Student: What surface does this nanobody cover on its target, a peptidylprolyl isomerase from Zophobas morio?

The target sequence is MIARHGKTLGVYYTGRFLNNRKIFDSCLKGPPFKFRLGCGEVIRGWDQGIADMKAGGSRVLTVPPTQAYGPRGIPGSIPPNSTLVFEIHLKYVK

The starting nanobody, numbered sequentially along the chain rather than by an antibody scheme, is QVQLQESGGGLVQPGGSLRLSCAASGSIRSGDPVGWYRQAPGKQREPVAISISRRMIIYAEPVKGRFTISRDNAQNKVYLQMNSLKPEDTAVYYCWLRTDEDGTDSWGQGTQVTVSS

Co-folded model of the target and the binder:
């Protein structure tokens, strides 16, 4: 099944900062992280970058700050102007 | 400018639970980042749980599996459910909100959580 706009997806993922490779978030076991594609439930880089994946597939997304958390980041969590690298494992499309 | 007010802090025994509440004076949109930070005596304020979007949440490693952030957009409230509390969770907990409209960060005045036998 193909990840199309409006479908509900389940993913495992790891998110890292590009510049130091440190992991800032992950979901690698238990229930997959679930969201509806293309509906703004996740950052823009995911809505755009996960489209057209096949269930069971994997993709590495390099997400610029304009498609993530911008010039301000999130205090103490995501530094300003962070480019993020996500390893996405698409587990299901419903 | 949105104002934030925390409540629900207090004294609790190790292993206990508390639910913090944060009331916002204005609307919290589903896309607005909201979160909880904490500051222990002599330490810098640190993130605890940040709801970055409707679905994307980042938890600090020491609280994963024990704390859950949630929001009630109809009532303009943000919650932090804290379970299995430990003495190292003792801190002042601050609510944080960034509005899309003006892009300004708002902080609450904080609520004390003390985990002690």
């Amino acid at each position: 099944m193909i990840a199309r706009h409006g479908k509900t997806l389940g993913v495992y993922y790891t998110g890292r900062f590009l510049n130091n490779r440190k992991i800032f978030d992950s979901c690698l076991k238990g229930p997959p992280f679930k969201f509806r594609l293309g509906c703004g439930e996740v950052i823009r880089g995911w809505d755009q970058g996960i489209a057209d994946m096949k269930a069971g597939g994997s993709r590495v997304l390099t997400v610029p700050p304009t498609q993530a958390y911008g010039p301000r980041g999130i205090p103490g969590s995501i530094p300003p102007n962070s480019t993020l690298v996500f390893e996405i494992h698409l587990k299901y499309v419903k | 400018q949105v104002q934030l007010q925390e409540s629900g802090g207090g004294l609790v025994q190790p292993g206990g639970s508390l639910r913090l509440s944060c009331a916002a004076s204005g609307s919290i949109r589903s896309g607005d980042p909201v979160g909880w930070y904490r500051q222990a005596p002599g330490k810098q304020r640190e993130p605890v749980a940040i709801s970055i979007s409707r679905r994307m949440i980042i938890y600090a490693e020491p609280v994963k599996g024990r704390f859950t952030i949630s929001r009630d957009n109809a009532q303009n409230k943000v919650y932090l459910q804290m379970n299995s509390l430990k003495p190292e969770d003792t801190a002042v907990y601050y609510c944080w909100l960034r509005t899309d409209e003006d892009g300004t960060d708002s902080w609450g005045q904080g609520t004390q959580v003390t985990v002690s036998s």

Tutor: It covers the target's strand residues F24, D25, F33 and F35, the E41 to I43 loop, helical W46, and a loop running from Y69 to I78. All structures and outcomes here are computed predictions, untested by experiment.

Student: I'm tempted to drop the binder mutations S53→P with I58→S. Would I miss a better binder?

Tutor: No, predicted binding declines sharply. In CDR2, S53 hydrogen-bonds to the backbone of target E41, and I58 packs against target F24 and D25. The mutant has no reliable pose. Proline removes a hydroxyl and serine shrinks a hydrophobic side chain, so either could be responsible.

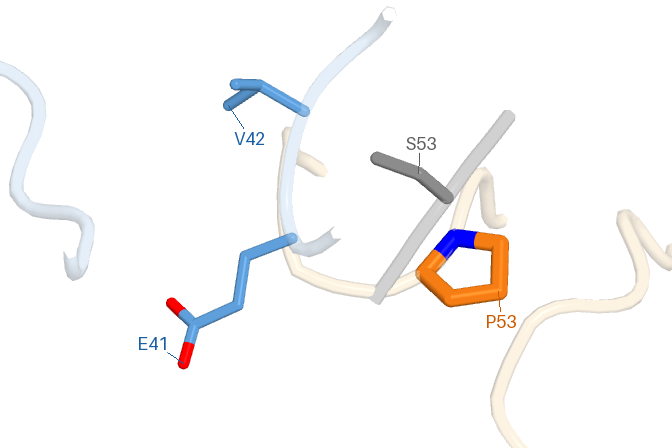
S53→P near target E41 and V42, with the old side chain gray, the new one orange and target residues blue. Each close-up shows one of several predicted models, with close polar atoms joined by dashes; the description keeps to bonds found in a majority of the models.

Student: Is R55→Y in CDR2 beneficial, detrimental or neutral?

Tutor: Strongly detrimental, by prediction. R55 lies against target F33, F35 and E41, and holds E41 through a salt bridge and a backbone hydrogen bond. With tyrosine, no convincing pose emerges. Its ring could suit the phenylalanines, but it has no positive charge for the glutamate.

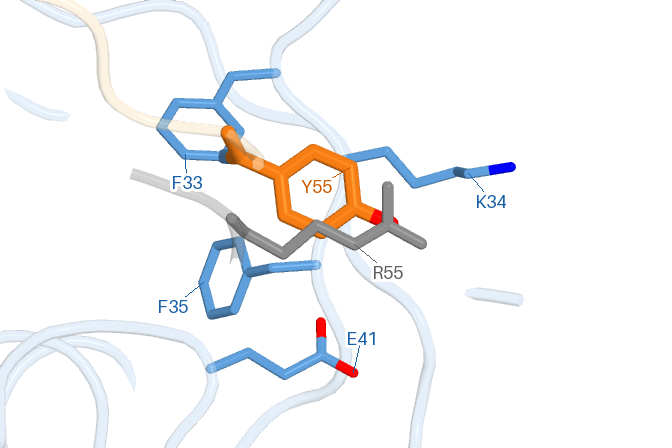
R55→Y beside target F33, F35 and E41.

Student: Does I58→K leave binding intact?

Tutor: No, it is predicted to impair it. Lysine trades the packing on target F24 and D25 for a hydrogen bond to the F24 backbone. Binder R55 also loses its salt bridge and backbone bond with E41, bonding to the backbone of target K34 instead. The new polar contacts apparently don't repay those losses.

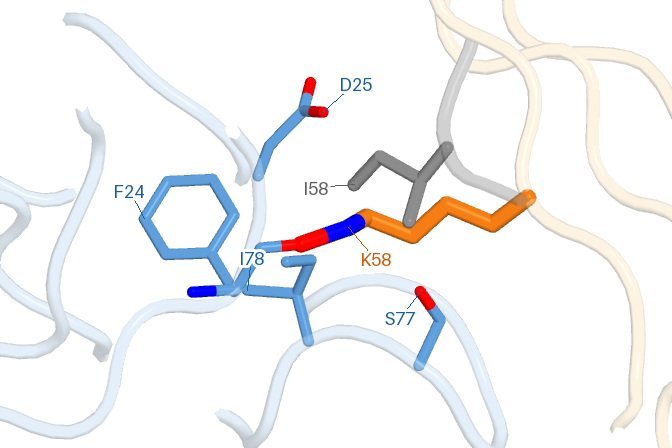
I58→K beside target F24 and D25.

Student: Is binding lower or higher after W96→V in CDR3?

Tutor: Much lower, in the prediction. The tryptophan rests on target I74 and P75, while the valine mutant has no dependable placement. Valine is hydrophobic too, but probably too small to replace that broad ring.

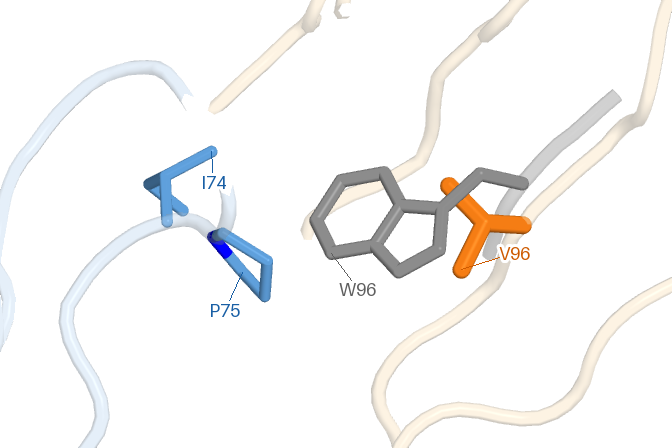
W96→V near target I74 and P75.

Student: Suppose I58→L is introduced. What happens?

Tutor: Predicted binding improves, and this candidate becomes the incumbent, the design to beat. Isoleucine packs on target F24 and D25, whereas leucine packs on D25 and I78. Branching farther from the backbone may let it reach I78 while staying nonpolar.

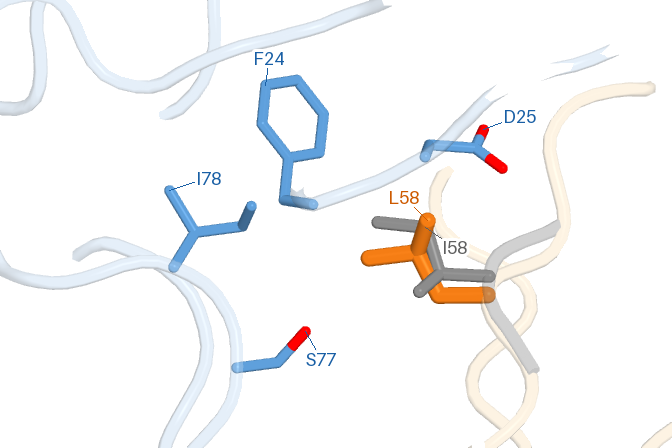
I58→L among target F24, D25 and I78.

Student: Would dropping R54→E with R55→Y cost me a better binder?

Tutor: No, expect a steep decline. Both CDR2 arginines form salt bridges with target E41, and the mutant has no credible pose. Glutamate at 54 could repel E41, but R55→Y is already damaging alone, so its share is unclear.

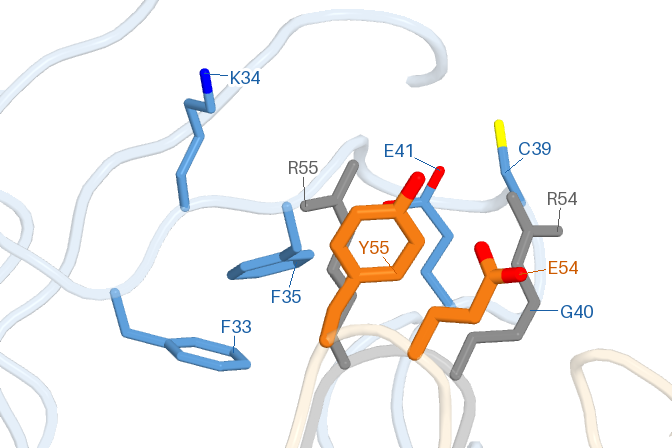
R54→E and R55→Y near target F33, F35 and E41.

Student: Which label fits D105→H in CDR3?

Tutor: Detrimental, with a large predicted loss. In the incumbent, D105 forms a salt bridge with target R72. Histidine lacks the negative charge, which may explain why the mutant cannot be placed with confidence.

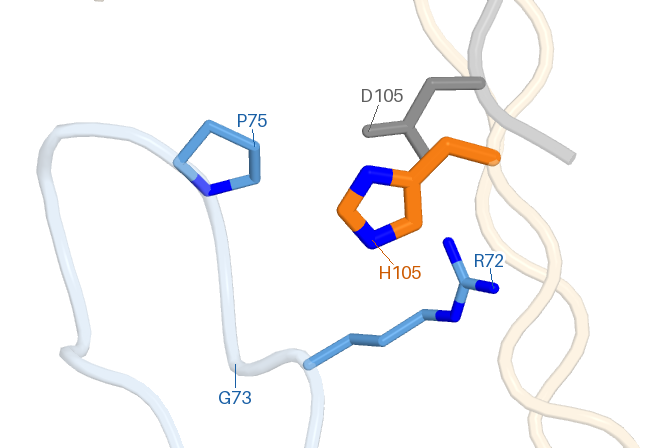
D105→H near target R72.

Student: Does binding survive R54→G with R98→W?

Tutor: Yes, it is predicted to be essentially untouched, and the incumbent stays. Glycine gives up the salt bridge to target E41. In CDR3, tryptophan removes a positive charge near target R72 and a hydrogen bond to the G73 backbone, and packs on Y69 and R72.

The pose also shifts. Binder R29 and S30 now engage E41, while binder P47, I52 and S53 lose contacts. Gains and losses may cancel, but neither mutation can be judged separately.

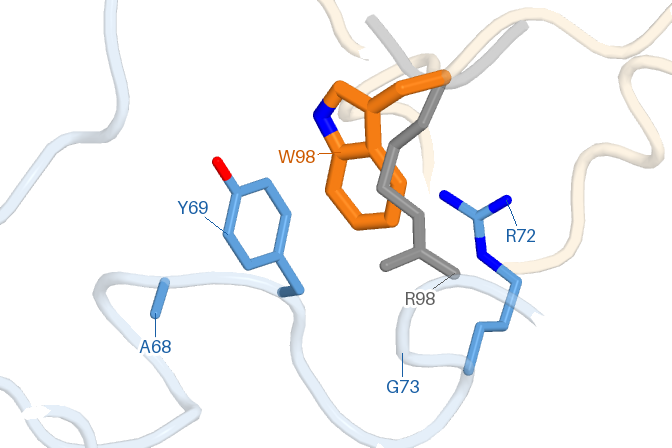
R54→G with R98→W, showing position 98 near target Y69 and R72, with the old binder laid onto the new pose.

Student: Does I52→E in CDR2 lower or raise binding?

Tutor: It lowers predicted binding. Glutamate still packs on target Y69, as isoleucine does, but binder P33 loses contact with target I74. Putting a charge against this aromatic surface probably costs favorable interactions with water.

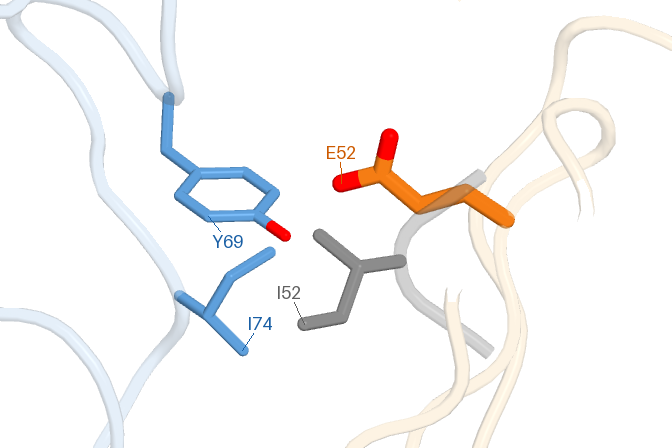
I52→E beside target Y69 and I74.

Student: What would S53→Y do?

Tutor: It would be expected to weaken binding. Tyrosine packs on target E41, V42 and I43, but serine's hydrogen bond to the E41 backbone disappears, as does binder P33's contact with I74. The new hydroxyl probably sits too far out to substitute.

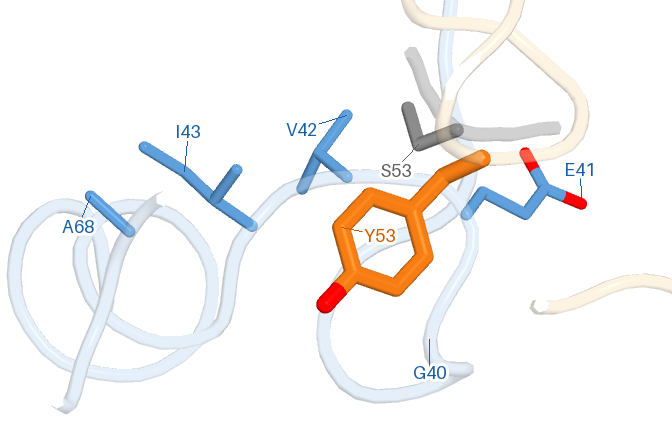
S53→Y beside target E41, V42 and I43.

Student: I'm tempted to skip I52→V. Would I miss anything?

Tutor: Yes, keep it; it is predicted to bind better and becomes the incumbent. Valine retains target Y69 and adds I74, although binder P33 loses I74 and binder M56 loses I43. A smaller nonpolar residue may fit more comfortably, but the contacts alone don't establish why.

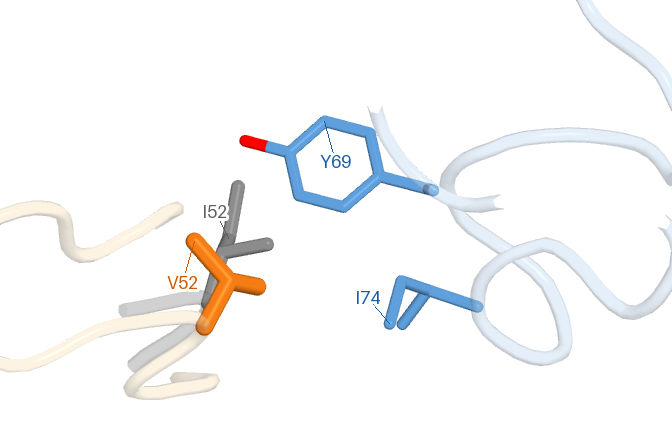
I52→V beside target Y69 and I74.

Student: How would you label S53→T with I57→K, both in CDR2?

Tutor: Beneficial in the prediction, so both carry forward. Threonine keeps the hydrogen bond to the E41 backbone and adds packing on target V42 and I43, plausibly through its extra methyl group. Position 57 only grazes target D25 either way. Binder P33 and M56 also regain I74 and I43, respectively. Threonine offers the more visible explanation, but its effect isn't isolated.

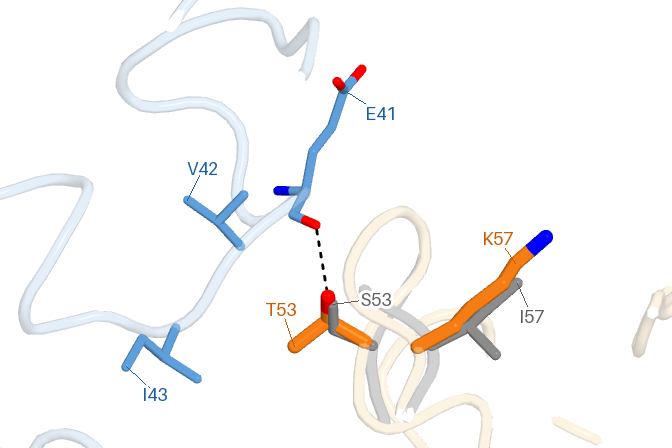
S53→T with I57→K, near target E41, V42 and I43.

Student: Do I50→K in CDR2 and G103→K in CDR3 leave binding intact?

Tutor: No, predicted binding suffers badly. K50 still packs on target I74 and adds hydrogen bonds to S77 and the P75 backbone. Position 103 keeps its backbone bond to target R72. The contacts don't explain the loss, though burying one charge beside I74 or placing another near R72 could be costly.

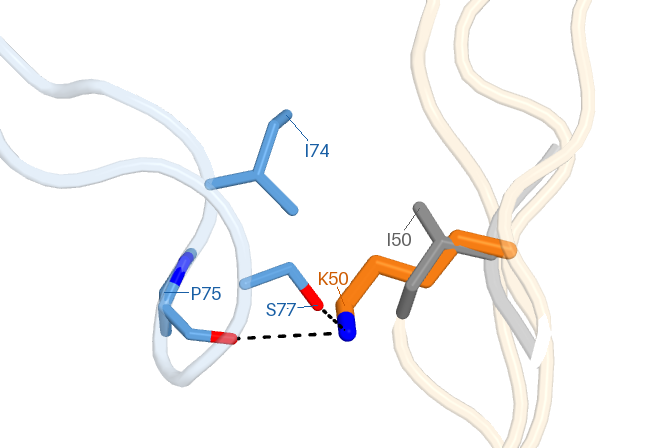
I50→K with G103→K, showing position 50 near target I74, P75 and S77.

Student: On the present incumbent, is binding lower or higher after R55→Y?

Tutor: Far lower, as modelled. Tyrosine still touches target E41, but loses the salt bridge, the backbone bond and the packing on F33. The disruption spreads, with binder R54 letting go of E41 and T53 of I43. That suggests R55 helps position its neighbors.

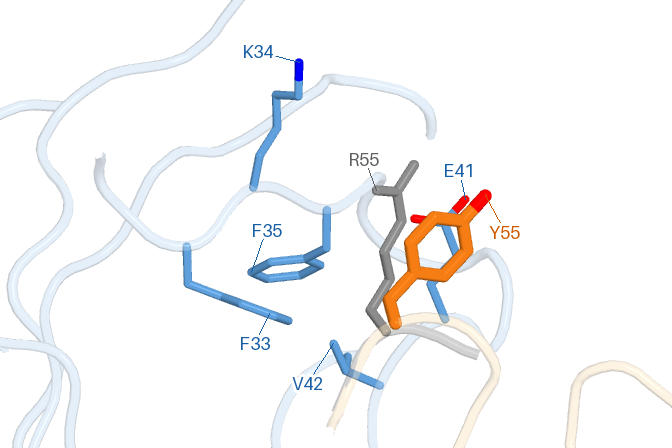
R55→Y near target F33, E41 and V42.

Student: Suppose it is R55→P instead?

Tutor: Predicted binding weakens greatly. Proline packs on target F33 and E41, but has neither a charge nor a backbone NH, and both polar links to E41 vanish. Binder T53 and M56 gain some packing, while V52, T53 and R54 lose some. Nonpolar contact seems insufficient here.

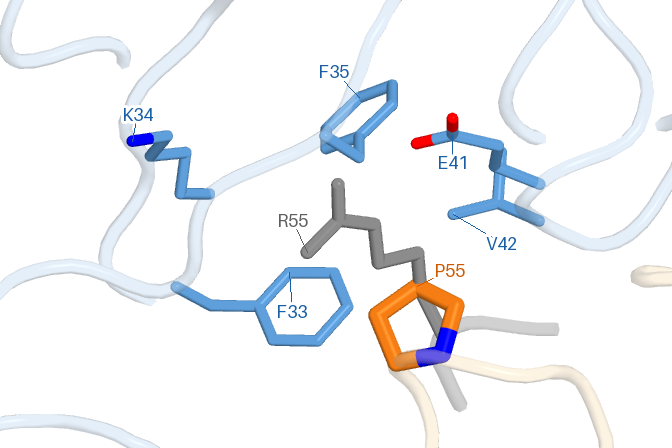
R55→P beside target F33 and E41.

Student: Would discarding R55→I with G103→D mean missing a better binder?

Tutor: No, binding is expected to decline. Isoleucine packs on target F33, F35 and E41 without arginine's salt bridge or backbone bond, and binder T53 and R54 lose some packing. D103 keeps its backbone bond to target R72 and adds a salt bridge. The loss is smaller than with tyrosine or proline at 55, but either mutation could account for that.

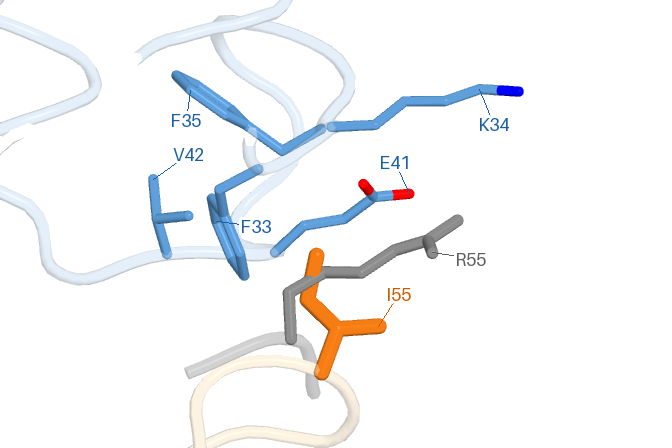
R55→I with G103→D, showing position 55 beside target F33, F35 and E41.

Student: Choose a label for P33→L in CDR1 with T99→P in CDR3.

Tutor: Beneficial, as computed, and the pair joins the incumbent. Binder P33 packs on target I74, whereas leucine only brushes it, and position 99 has no consistent target contact either way. Binder M56 gains packing on target F33. Altered loop shape or stiffness might help, but the contacts say little about why, or which mutation matters.

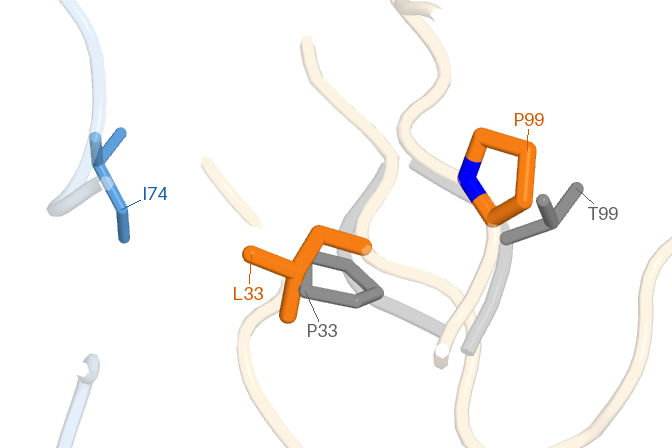
P33→L and T99→P near target I74.

Student: Does L58→Y preserve binding?

Tutor: No, the predicted loss is large. Leucine here packs on target F24, D25 and I78. Tyrosine keeps the first two but exchanges I78 for packing and a hydrogen bond with Y69, while binder T53 trades contact with I43 for E41. The ring may be too bulky or polar for this site.

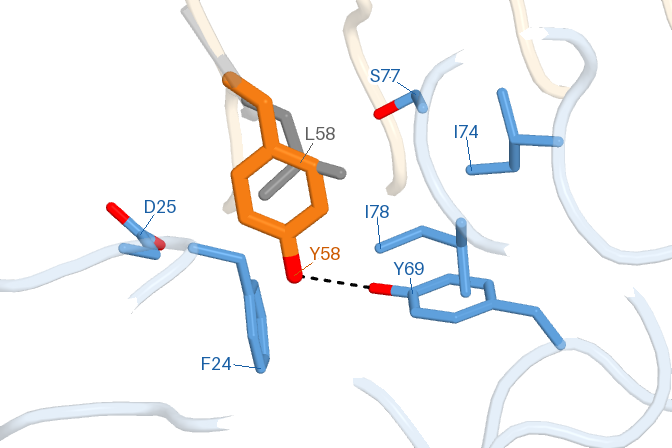
L58→Y among target F24, D25, Y69 and I78.

Student: Is binding lower or higher after L33→I with T53→I?

Tutor: Lower, by prediction. Binder I33 makes fuller contact with target I74, and I53 packs on E41, V42 and I43. However, threonine's hydrogen bond to the E41 backbone is gone, along with R54's salt bridge. That echoes S53→Y and points to the missing small hydroxyl side chain, though position 33 may contribute.

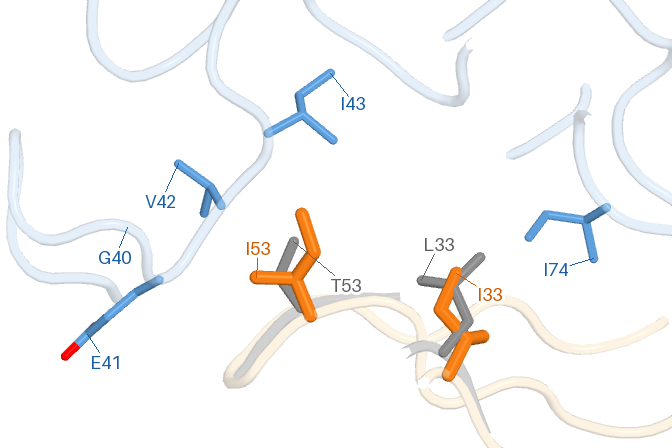
T53→I and L33→I near target E41, V42, I43 and I74.

Student: Which design comes out best overall?

Tutor: The one carrying P33→L, I52→V, S53→T, I57→K, I58→L and T99→P. It has a confidently modelled interface and is predicted to bind far better than the start.

Its sequence is QVQLQESGGGLVQPGGSLRLSCAASGSIRSGDLVGWYRQAPGKQREPVAISVTRRMKLYAEPVKGRFTISRDNAQNKVYLQMNSLKPEDTAVYYCWLRPDEDGTDSWGQGTQVTVSS

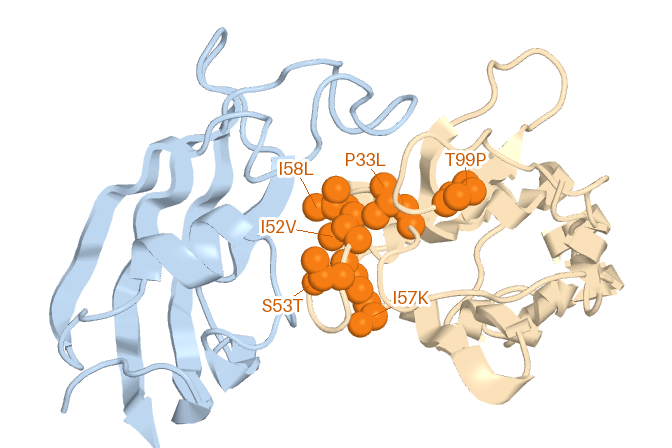
The final complex, with the target pale blue, the binder pale orange and side chains that differ from the start as orange spheres.

Student: So what does this target want from a binder?

Tutor: The predictions favor a polar grip on target E41, surrounded by well-fitted nonpolar side chains. On the binder, that means arginine at 55 and a small hydroxyl residue at 53, with R54 in a supporting role. M56 lies against target F33, V42, I43 and W46, valine suits position 52 beside Y69, and leucine suits 58 beside F24 and I78.

Along the target's I74 loop, they favor the broad ring of binder W96 and a negative charge at 105 facing R72. Framework Y37 and P47, with I50 in CDR2, also contact that loop, though none is varied alone.

They argue against replacing R55, shrinking W96, putting glutamate at 52 or lysine at 58, and placing tyrosine at 53 or 58. Extra contacts tend not to help when they displace the polar links to E41.